Scientist: A phenylalanine sits in the middle of this site, with side chains from two binder helices gathered around it. The target is a GAF domain-containing protein from a Chitinophaga species, possibly just one domain of that protein, with the sequence: MPDFCEKLKSIHPNLGIWLDYFVILATVFIYYYSFWSPLKLYESQARKKWEFINFMAAKINEDYDGKFDLNFNIMLAETRFCYYIEPVKENSAFSWLSRNGRKFSLYGKILKVIWDHGSYCKPPNFRMTINQGLSGLAFREGNETSWGNIKGGFSLQETTEADSTGLNDEQKKVTKDIVIAASCPLVLTDKDVNGIKKRVIGVLNVESKSIASEELLLDASKKHTFYEEVVSLSRIYLNLHL

The starting design is a minibinder of 71 residues: SKEEKELKKLKKFVSVLVEALFDDDGDPNVSEERKEEVKEEILKFFRKRNISVEDLKKEKFFEEVFKKLGL

A model of the two together, with the target as the first chain:
Amino acid sequence: MPDFCEKLKSIHPNLGIWLDYFVILATVFIYYYSFWSPLKLYESQARKKWEFINFMAAKINEDYDGKFDLNFNIMLAETRFCYYIEPVKENSAFSWLSRNGRKFSLYGKILKVIWDHGSYCKPPNFRMTINQGLSGLAFREGNETSWGNIKGGFSLQETTEADSTGLNDEQKKVTKDIVIAASCPLVLTDKDVNGIKKRVIGVLNVESKSIASEELLLDASKKHTFYEEVVSLSRIYLNLHL
Amino acid sequence: SKEEKELKKLKKFVSVLVEALFDDDGDPNVSEERKEEVKEEILKFFRKRNISVEDLKKEKFFEEVFKKLGL
């Protein structure tokens, strides 16, 4: 190679400049390519972690012989600016800023689905605010990923006890056939110089359209067992993905 | 048989966990504290379903896998 390079430079005086550019570009390309193996490893690790979560969710359903058709999803909170999600209340002073029956929100936290498992999934653009539904209630009131902080209910469309704003028409359409739901806050524990801080980062939701699933919330013993499964799945997620 | 299917699913379940956290390709960013929390949740998962770790260890596959988990 060095002998070949010398011959090329002697034949064409400007070729040396082009070889220098080629060496620079090849060096940049080799440096860029050196990230390929870590990226593949990261993607493989992420896939295995989600595969494990999926196995746990599937096993919970199998323990009930599929009787309840439980559907799982995880929503993580993110800050959003300038959005239209919450329904407009009648006689609102700012109803002129509304769009399609939804109020304008300058700033707030929304819940975005990052994973789901079951016989159906939420639409890709499905969003809620932390003021809506059992999910919002669990997010706002949760201080620990535990049995006692799970918010359960019959029908996600009853909003009088679960949220302060209600659901918009699209959210109601997506949730209309749900018989039961339970939302578990995902609480991250951060250690810093000032001690241990707990932060709610999202919620794990479990829902069912099966009429039979009502017994999971009506029978105290079955509810306890069900809630413990939800907590276990929530803790696995928190420890694997963070 | 049903029993063979359940055993195969359990082997896959534990294998995926070992590959994600404890194998050479496991995520190095997951702290040892978090790995211990995951192990505790898995033991609780087995206990609730009356799955004995000691009975599973009688098979060489599970003995090797649980050794990697520290069980």
């Amino acid at each position: 190679m060095p002998d070949f390079c010398e011959k090329l430079k002697s034949i064409h005086p400007n070729l040396g400049i082009w070889l220098d550019y080629f060496v620079i570009l090849a060096t940049v390309f080799i440096y860029y390519y050196s990230f390929w193996s870590p990226l593949k490893l990261y993607e493989s690790q992420a896939r295995k972690k989600w595969e494990f979560i999926n196995f746990m969710a599937a096993k919970i359903n199998e323990d009930y012989d599929g009787k309840f058709d439980l559907n799982f999803n995880i929503m993580l909170a993110e800050t959003r600016f300038c959005y239209y999600i919450e329904p407009v209340k009648e006689n609102s002073a700012f109803s002129w800023l509304s769009r399609n029956g939804r109020k304008f929100s300058l700033y707030g936290k929304i819940l975005k689905v990052i994973w789901d498992h079951g016989s159906y999934c939420k639409p890709p653009n499905f969003r809620m605010t932390i003021n809506q539904g059992l999910s919002g209630l669990a997010f706002r009131e949760g201080n620990e990923t535990s049995w006692g902080n799970i918010k359960g209910g019959f029908s996600l469309q009853e909003t009088t006890e679960a949220d302060s704003t209600g659901l918009n028409d699209e959210q109601k359409k997506v949730t209309k056939d749900i018989v039961i739901a339970a939302s578990c806050p995902l609480v991250l524990t951060d250690k810093d110089v000032n001690g241990i801080k707990k932060r709610v980062i999202g919620v794990l939701n479990v829902e069912s359209k099966s009429i039979a699933s009502e017994e999971l919330l009506l029978d105290a013993s079955k509810k306890h067992t069900f809630y413990e499964e939800v907590v276990s799945l929530s803790r696995i997620y928190l420890n694997l993905h963070l | 048989s049903k029993e063979e299917k359940e055993l195969k699913k359990l082997k896959k379940f534990v294998s995926v966990l070992v590959e994600a956290l404890f194998d050479d390709d496991g995520d190095p960013n997951v702290s040892e504290e978090r790995k211990e929390e995951v192990k505790e949740e898995i033991l609780k998962f087995f206990r609730k379903r009356n799955i004995s770790v000691e009975d599973l260890k009688k098979e060489k596959f599970f003995e090797e896998v649980f050794k990697k988990l520290g069980l």

How are changes to it judged?

Colleague: Each variant is compared with the reference, the best design so far. All the structures and binding effects here are computed predictions, and none is measured.

Scientist: In the binder's first helix, L21 rests against the target's L240. What happens with L to G at position 21?

Colleague: That is predicted to be very damaging, so leucine stays. The variant cannot be placed on the target with confidence, which leaves its contacts unknown. Glycine probably costs both a hydrophobic contact and some helix stability.

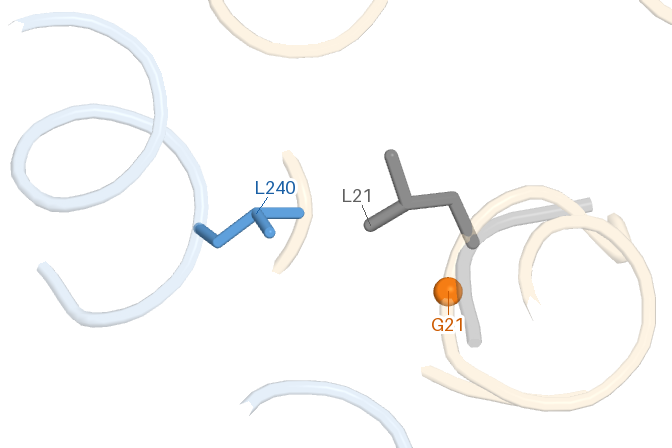
L to G at position 21 near target L240, with the variant laid onto the earlier pose, the old side chain gray, the new residue orange and the target blue. Here and below, any dashes link polar atoms that lie close in one sampled model; the text counts only contacts that most of the models share.

Scientist: In the second helix, binder K48 lies against target E229 and forms a salt bridge with it. What about K to R at position 48?

Colleague: This variant is predicted to bind far better and becomes the reference. Arginine keeps the bridge and also touches target E228. Its broad, positively charged tip likely suits this pair of acidic residues.

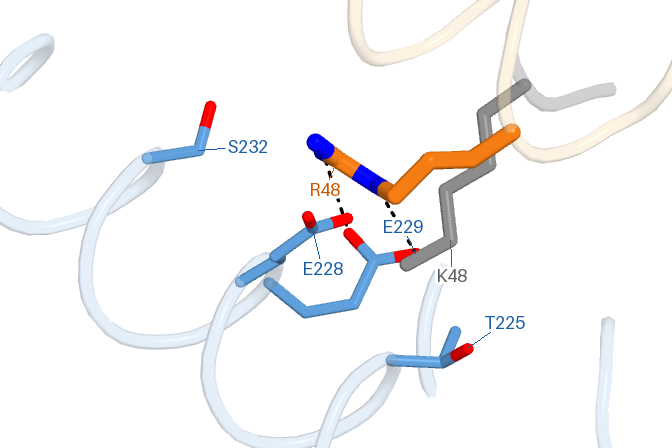
K to R at position 48, with target T225, E228, E229 and S232.

Scientist: Binder E41 hydrogen-bonds to the target's S232, pairs with its R235 and touches its I236. How does E to R at position 41 fare?

Colleague: It is predicted to bind worse, and glutamate stays. Arginine touches the same three residues but puts a positive charge beside target R235. That repulsion may outweigh a new salt bridge from binder E37 to the same target arginine.

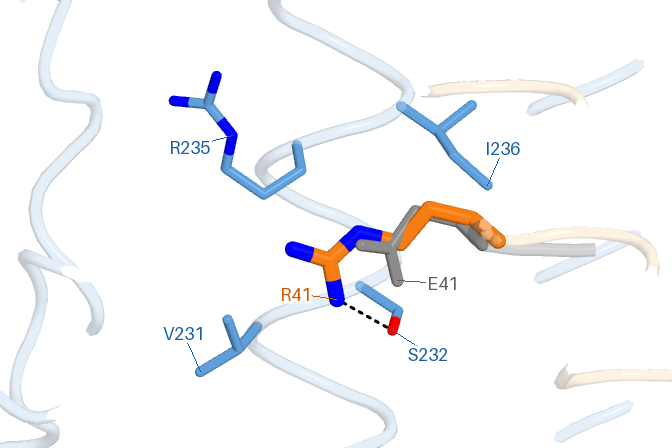
E to R at position 41, with target V231, S232, R235 and I236.

Scientist: Binder N50 sits in a loop and makes no lasting contact with the target. What does N to G at position 50 do?

Colleague: The change is predicted to be advantageous and is carried forward. Glycine makes no lasting contact either, so the contacts don't explain the gain. It may let the backbone turn more easily after the second helix.

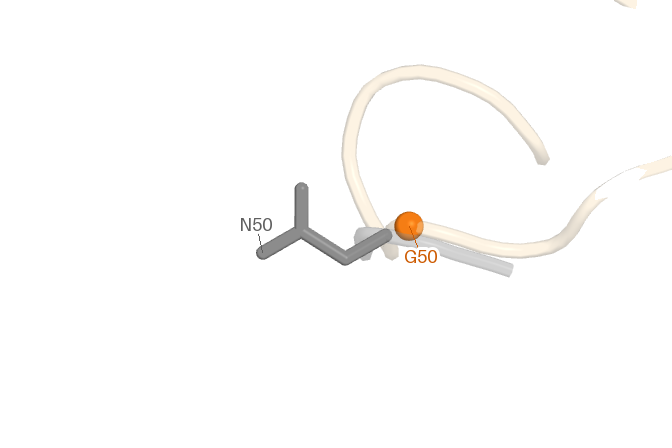
N to G at position 50, with no target residue near enough to draw.

Scientist: Next door, binder R49 forms salt bridges with target D63 and E229. And R to H at position 49?

Colleague: Binding is predicted to be much worse, so the reference keeps arginine. Histidine hydrogen-bonds to both acids and touches target K59 and I60, but both of its predecessor's bridges are gone. A mostly neutral ring seems a poor substitute for a full positive charge.

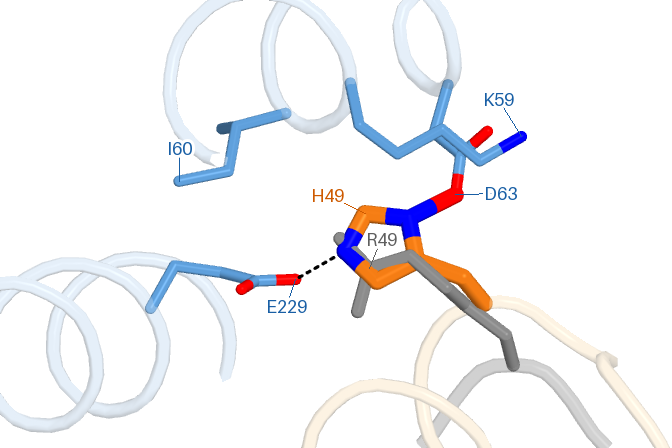
R to H at position 49, with target K59, I60, D63 and E229.

Scientist: In the loop between the helices, binder N29 hydrogen-bonds to target Q45. What comes of N to F at position 29?

Colleague: It is predicted to be damaging and is dropped. The ring lies against target L41 and Y42 instead. That new hydrophobic contact apparently fails to repay the lost hydrogen bond and the shift in the loop's other contacts.

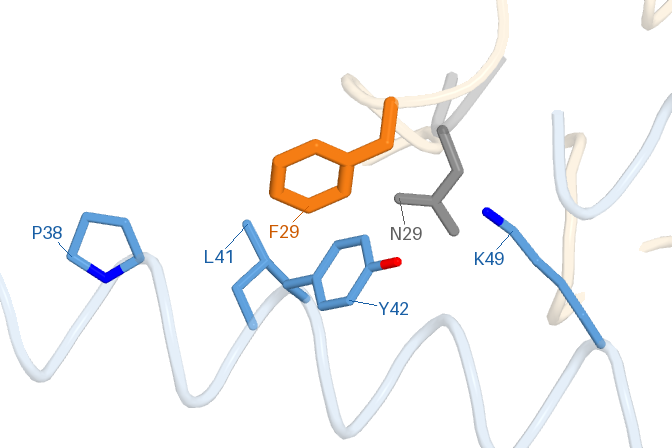
N to F at position 29, with the old binder laid onto the new pose beside target P38, L41, Y42 and K49.

Scientist: Binder R34, in the second helix, touches target N239 and L242 and hydrogen-bonds to the latter's backbone. What about R to L at position 34?

Colleague: The variant is predicted to bind far worse, so arginine remains. Leucine reaches only target N239. It is shorter and its side chain cannot donate a hydrogen bond, which probably releases a hold on the end of the target chain.

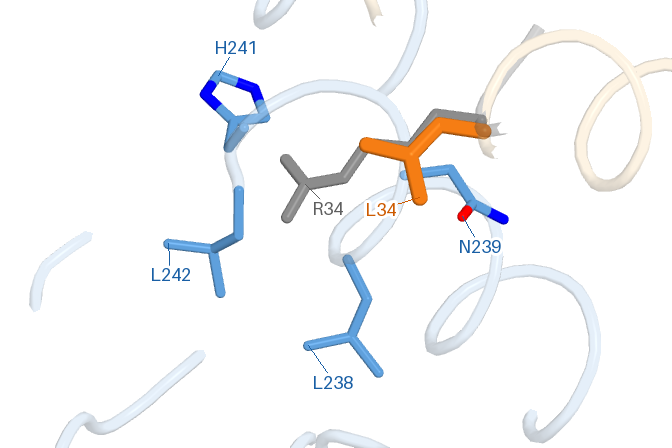
R to L at position 34, with target L238, N239, H241 and L242.

Scientist: A turn along, binder V38 nestles against target I236 and L240. How does V to I at position 38 compare?

Colleague: It is predicted to be tolerated, with little difference, and valine stays. Isoleucine keeps both contacts and adds target N239. There seems to be room for an extra methyl group, but no reward for it.

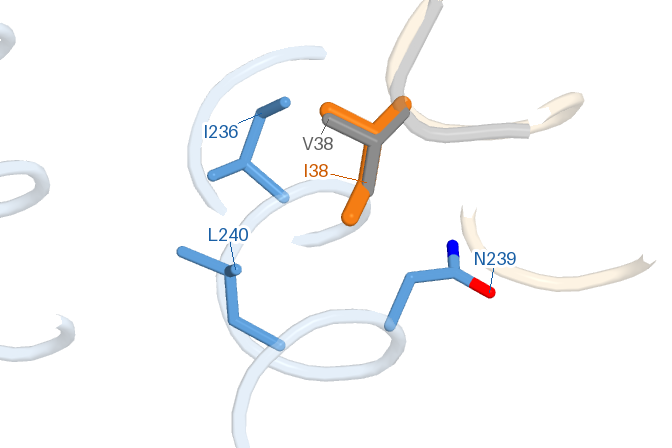
V to I at position 38, with target I236, N239 and L240.

Scientist: Back at binder L21, which touches target L240, what does L to Y at position 21 give?

Colleague: Worse predicted binding, so the reference stands. Tyrosine finds no stable contact with the target. Together with the glycine variant, this suggests a need for a medium-sized aliphatic side chain.

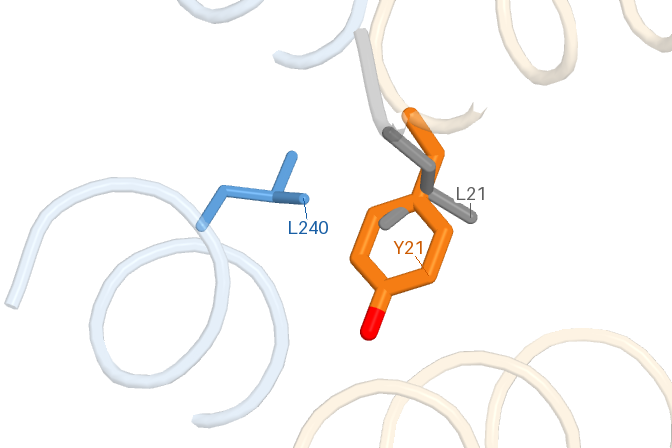
L to Y at position 21, with target L240.

Scientist: Binder V16, in the first helix, meets target E51, F52 and F55. What about V to L at position 16?

Colleague: Leucine is predicted to be advantageous and joins the reference. It meets the same three residues, while binder A20 gains a contact with target L240. Leucine may fit the two aromatic rings more snugly, and it also favors helices more than valine does.

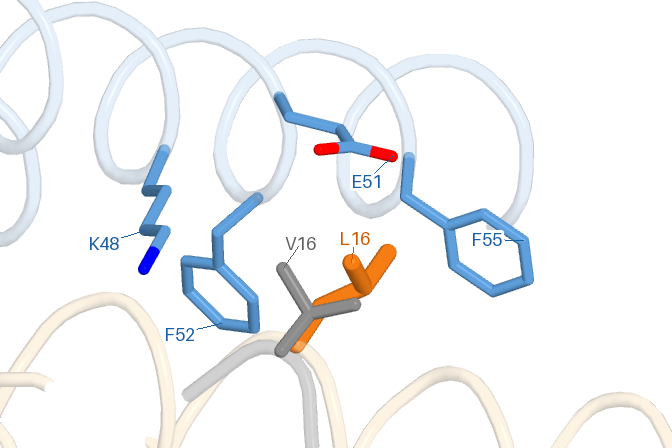
V to L at position 16, with target K48, E51, F52 and F55.

Scientist: Its binder neighbor L17 also leans on target F52, that central phenylalanine. What follows from L to Q at position 17?

Colleague: That is predicted to be severely damaging and is not kept. Glutamine still touches the ring, but binder L21 loses target L240 and binder V38 loses target I236. A polar amide here likely unsettles the wider hydrophobic patch.

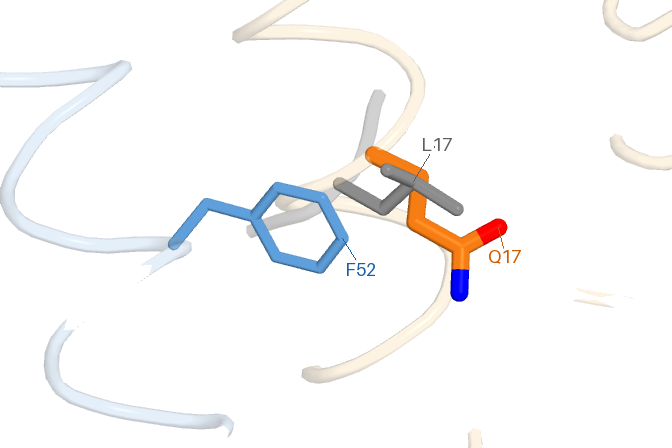
L to Q at position 17, with target F52.

Scientist: Early in the first helix, binder E6 pairs with target K59 but also lies near the negative charge of target D63. And E to Q at position 6?

Colleague: Predicted binding is about the same, so glutamate remains. Glutamine has no persistent target contact. Losing an attraction and a repulsion together may roughly cancel out.

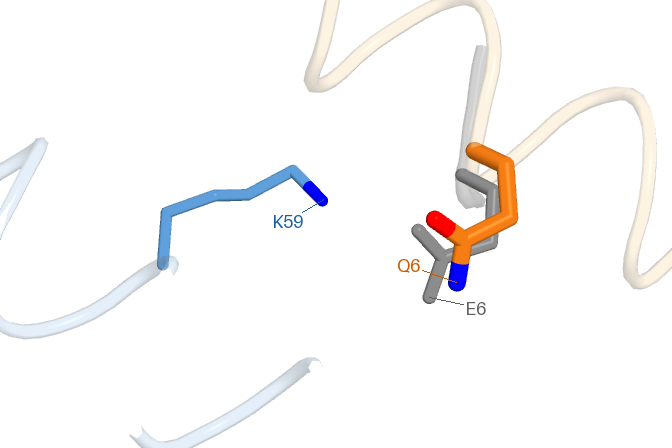
E to Q at position 6, with target K59.

Scientist: In the reference, binder R48 touches target E228, bridges to target E229 and hydrogen-bonds to target S232. What about R to I at position 48?

Colleague: The variant is predicted to bind worse and is set aside. Isoleucine only rests on target E229. Losing the salt bridge and hydrogen bond is the likely cost on this polar surface.

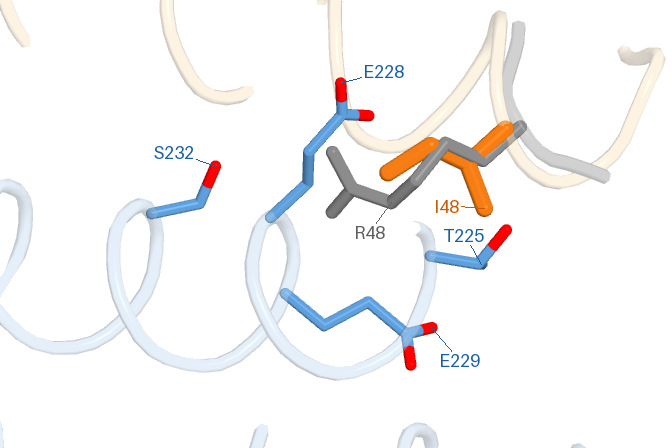
R to I at position 48, with target T225, E228, E229 and S232.

Scientist: Binder K9, in the first helix, forms a salt bridge with target E62. How does K to S at position 9 fare?

Colleague: It is predicted to be tolerated, without a gain, so lysine stays. Serine merely grazes target F55, K59 and E62. The bridge probably adds little, as is common for charge pairs exposed to water.

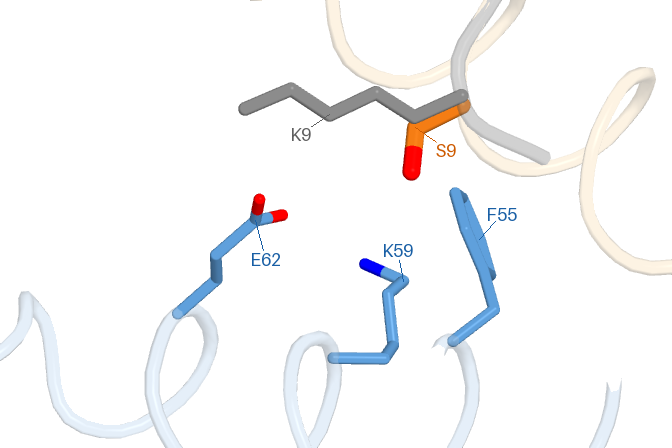
K to S at position 9, with target F55, K59 and E62.

Scientist: From the second helix, binder F45 presses on target M56 and K59. What does F to L at position 45 do?

Colleague: This change is predicted to be damaging, and phenylalanine is retained. Leucine only brushes target M56 and E229, while binder V38 and I42 lose target I236 and F52, respectively. The larger ring seems to fill a space that helps seat the whole helix.

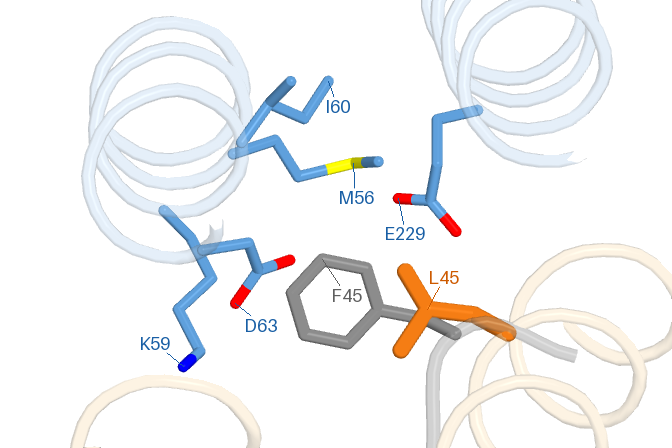
F to L at position 45, with target M56, K59, I60, D63 and E229.

Scientist: Returning to binder R48 and its contacts with target E228, E229 and S232, what about R to Q at position 48?

Colleague: Glutamine is predicted to bind far worse, so arginine stays. It hardly reaches the two acids and makes no salt bridge. Along with lysine and isoleucine, it suggests that arginine's reach, charge and hydrogen bonding matter together.

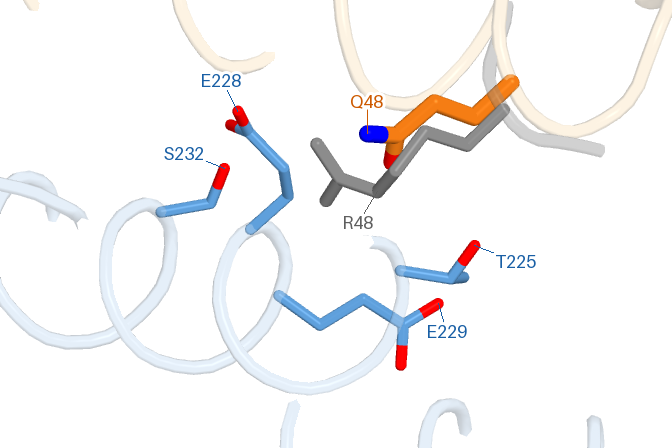
R to Q at position 48, with target T225, E228, E229 and S232.

Scientist: Binder K12, in the first helix, lies against target F55. What happens with K to W at position 12?

Colleague: It is predicted to bind worse, leaving the reference unchanged. Tryptophan touches the same ring and gains no other partner. The contacts offer no clear reason for the loss.

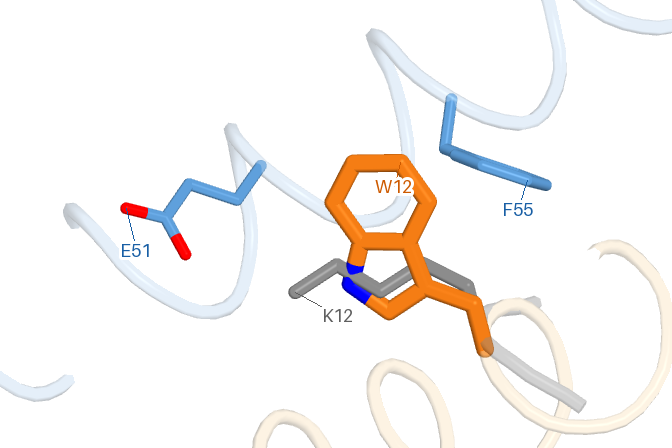
K to W at position 12, with target E51 and F55.

Scientist: Which design is best overall?

Colleague: The one combining K to R at position 48, N to G at position 50 and V to L at position 16. It is predicted to bind far better than the start, with a confidently modelled interface. Its sequence is: SKEEKELKKLKKFVSLLVEALFDDDGDPNVSEERKEEVKEEILKFFRRRGISVEDLKKEKFFEEVFKKLGL

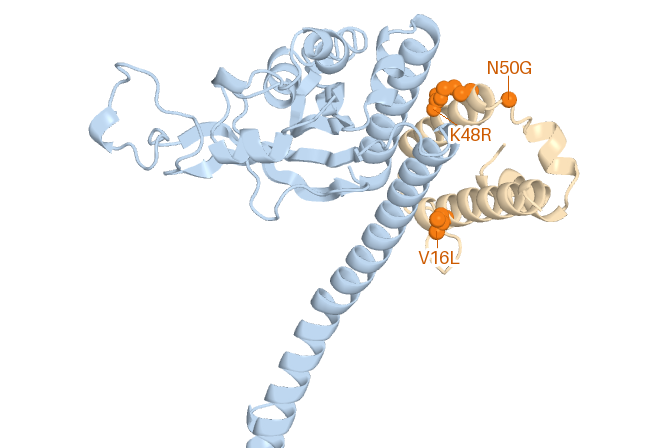
The whole final complex, with the target pale blue, the binder pale orange and the side chains that differ from the start as orange spheres.

Scientist: So what does this target want from a binder?

Colleague: The predictions favor a hydrophobic center covering target F52, F55, M56, I236 and L240. On the binder, that means leucines at 16, 17 and 21, phenylalanine at 45 and valine or isoleucine at 38, alongside the untested F13 and I42.

Around it, they favor matched polar groups: binder arginines at 48 and 49 for target D63, E228 and E229, arginine at 34 for the target's terminal backbone, and glutamate at 41 for target S232 and R235. In the binder's loops, they prefer asparagine at 29 and glycine at 50, while the charges at 6 and 9 each look dispensable.

They argue against a polar residue or a smaller side chain in the center, neutral replacements for those arginines, a positive charge facing target R235, and bulky aromatics at binder positions 12, 21 and 29.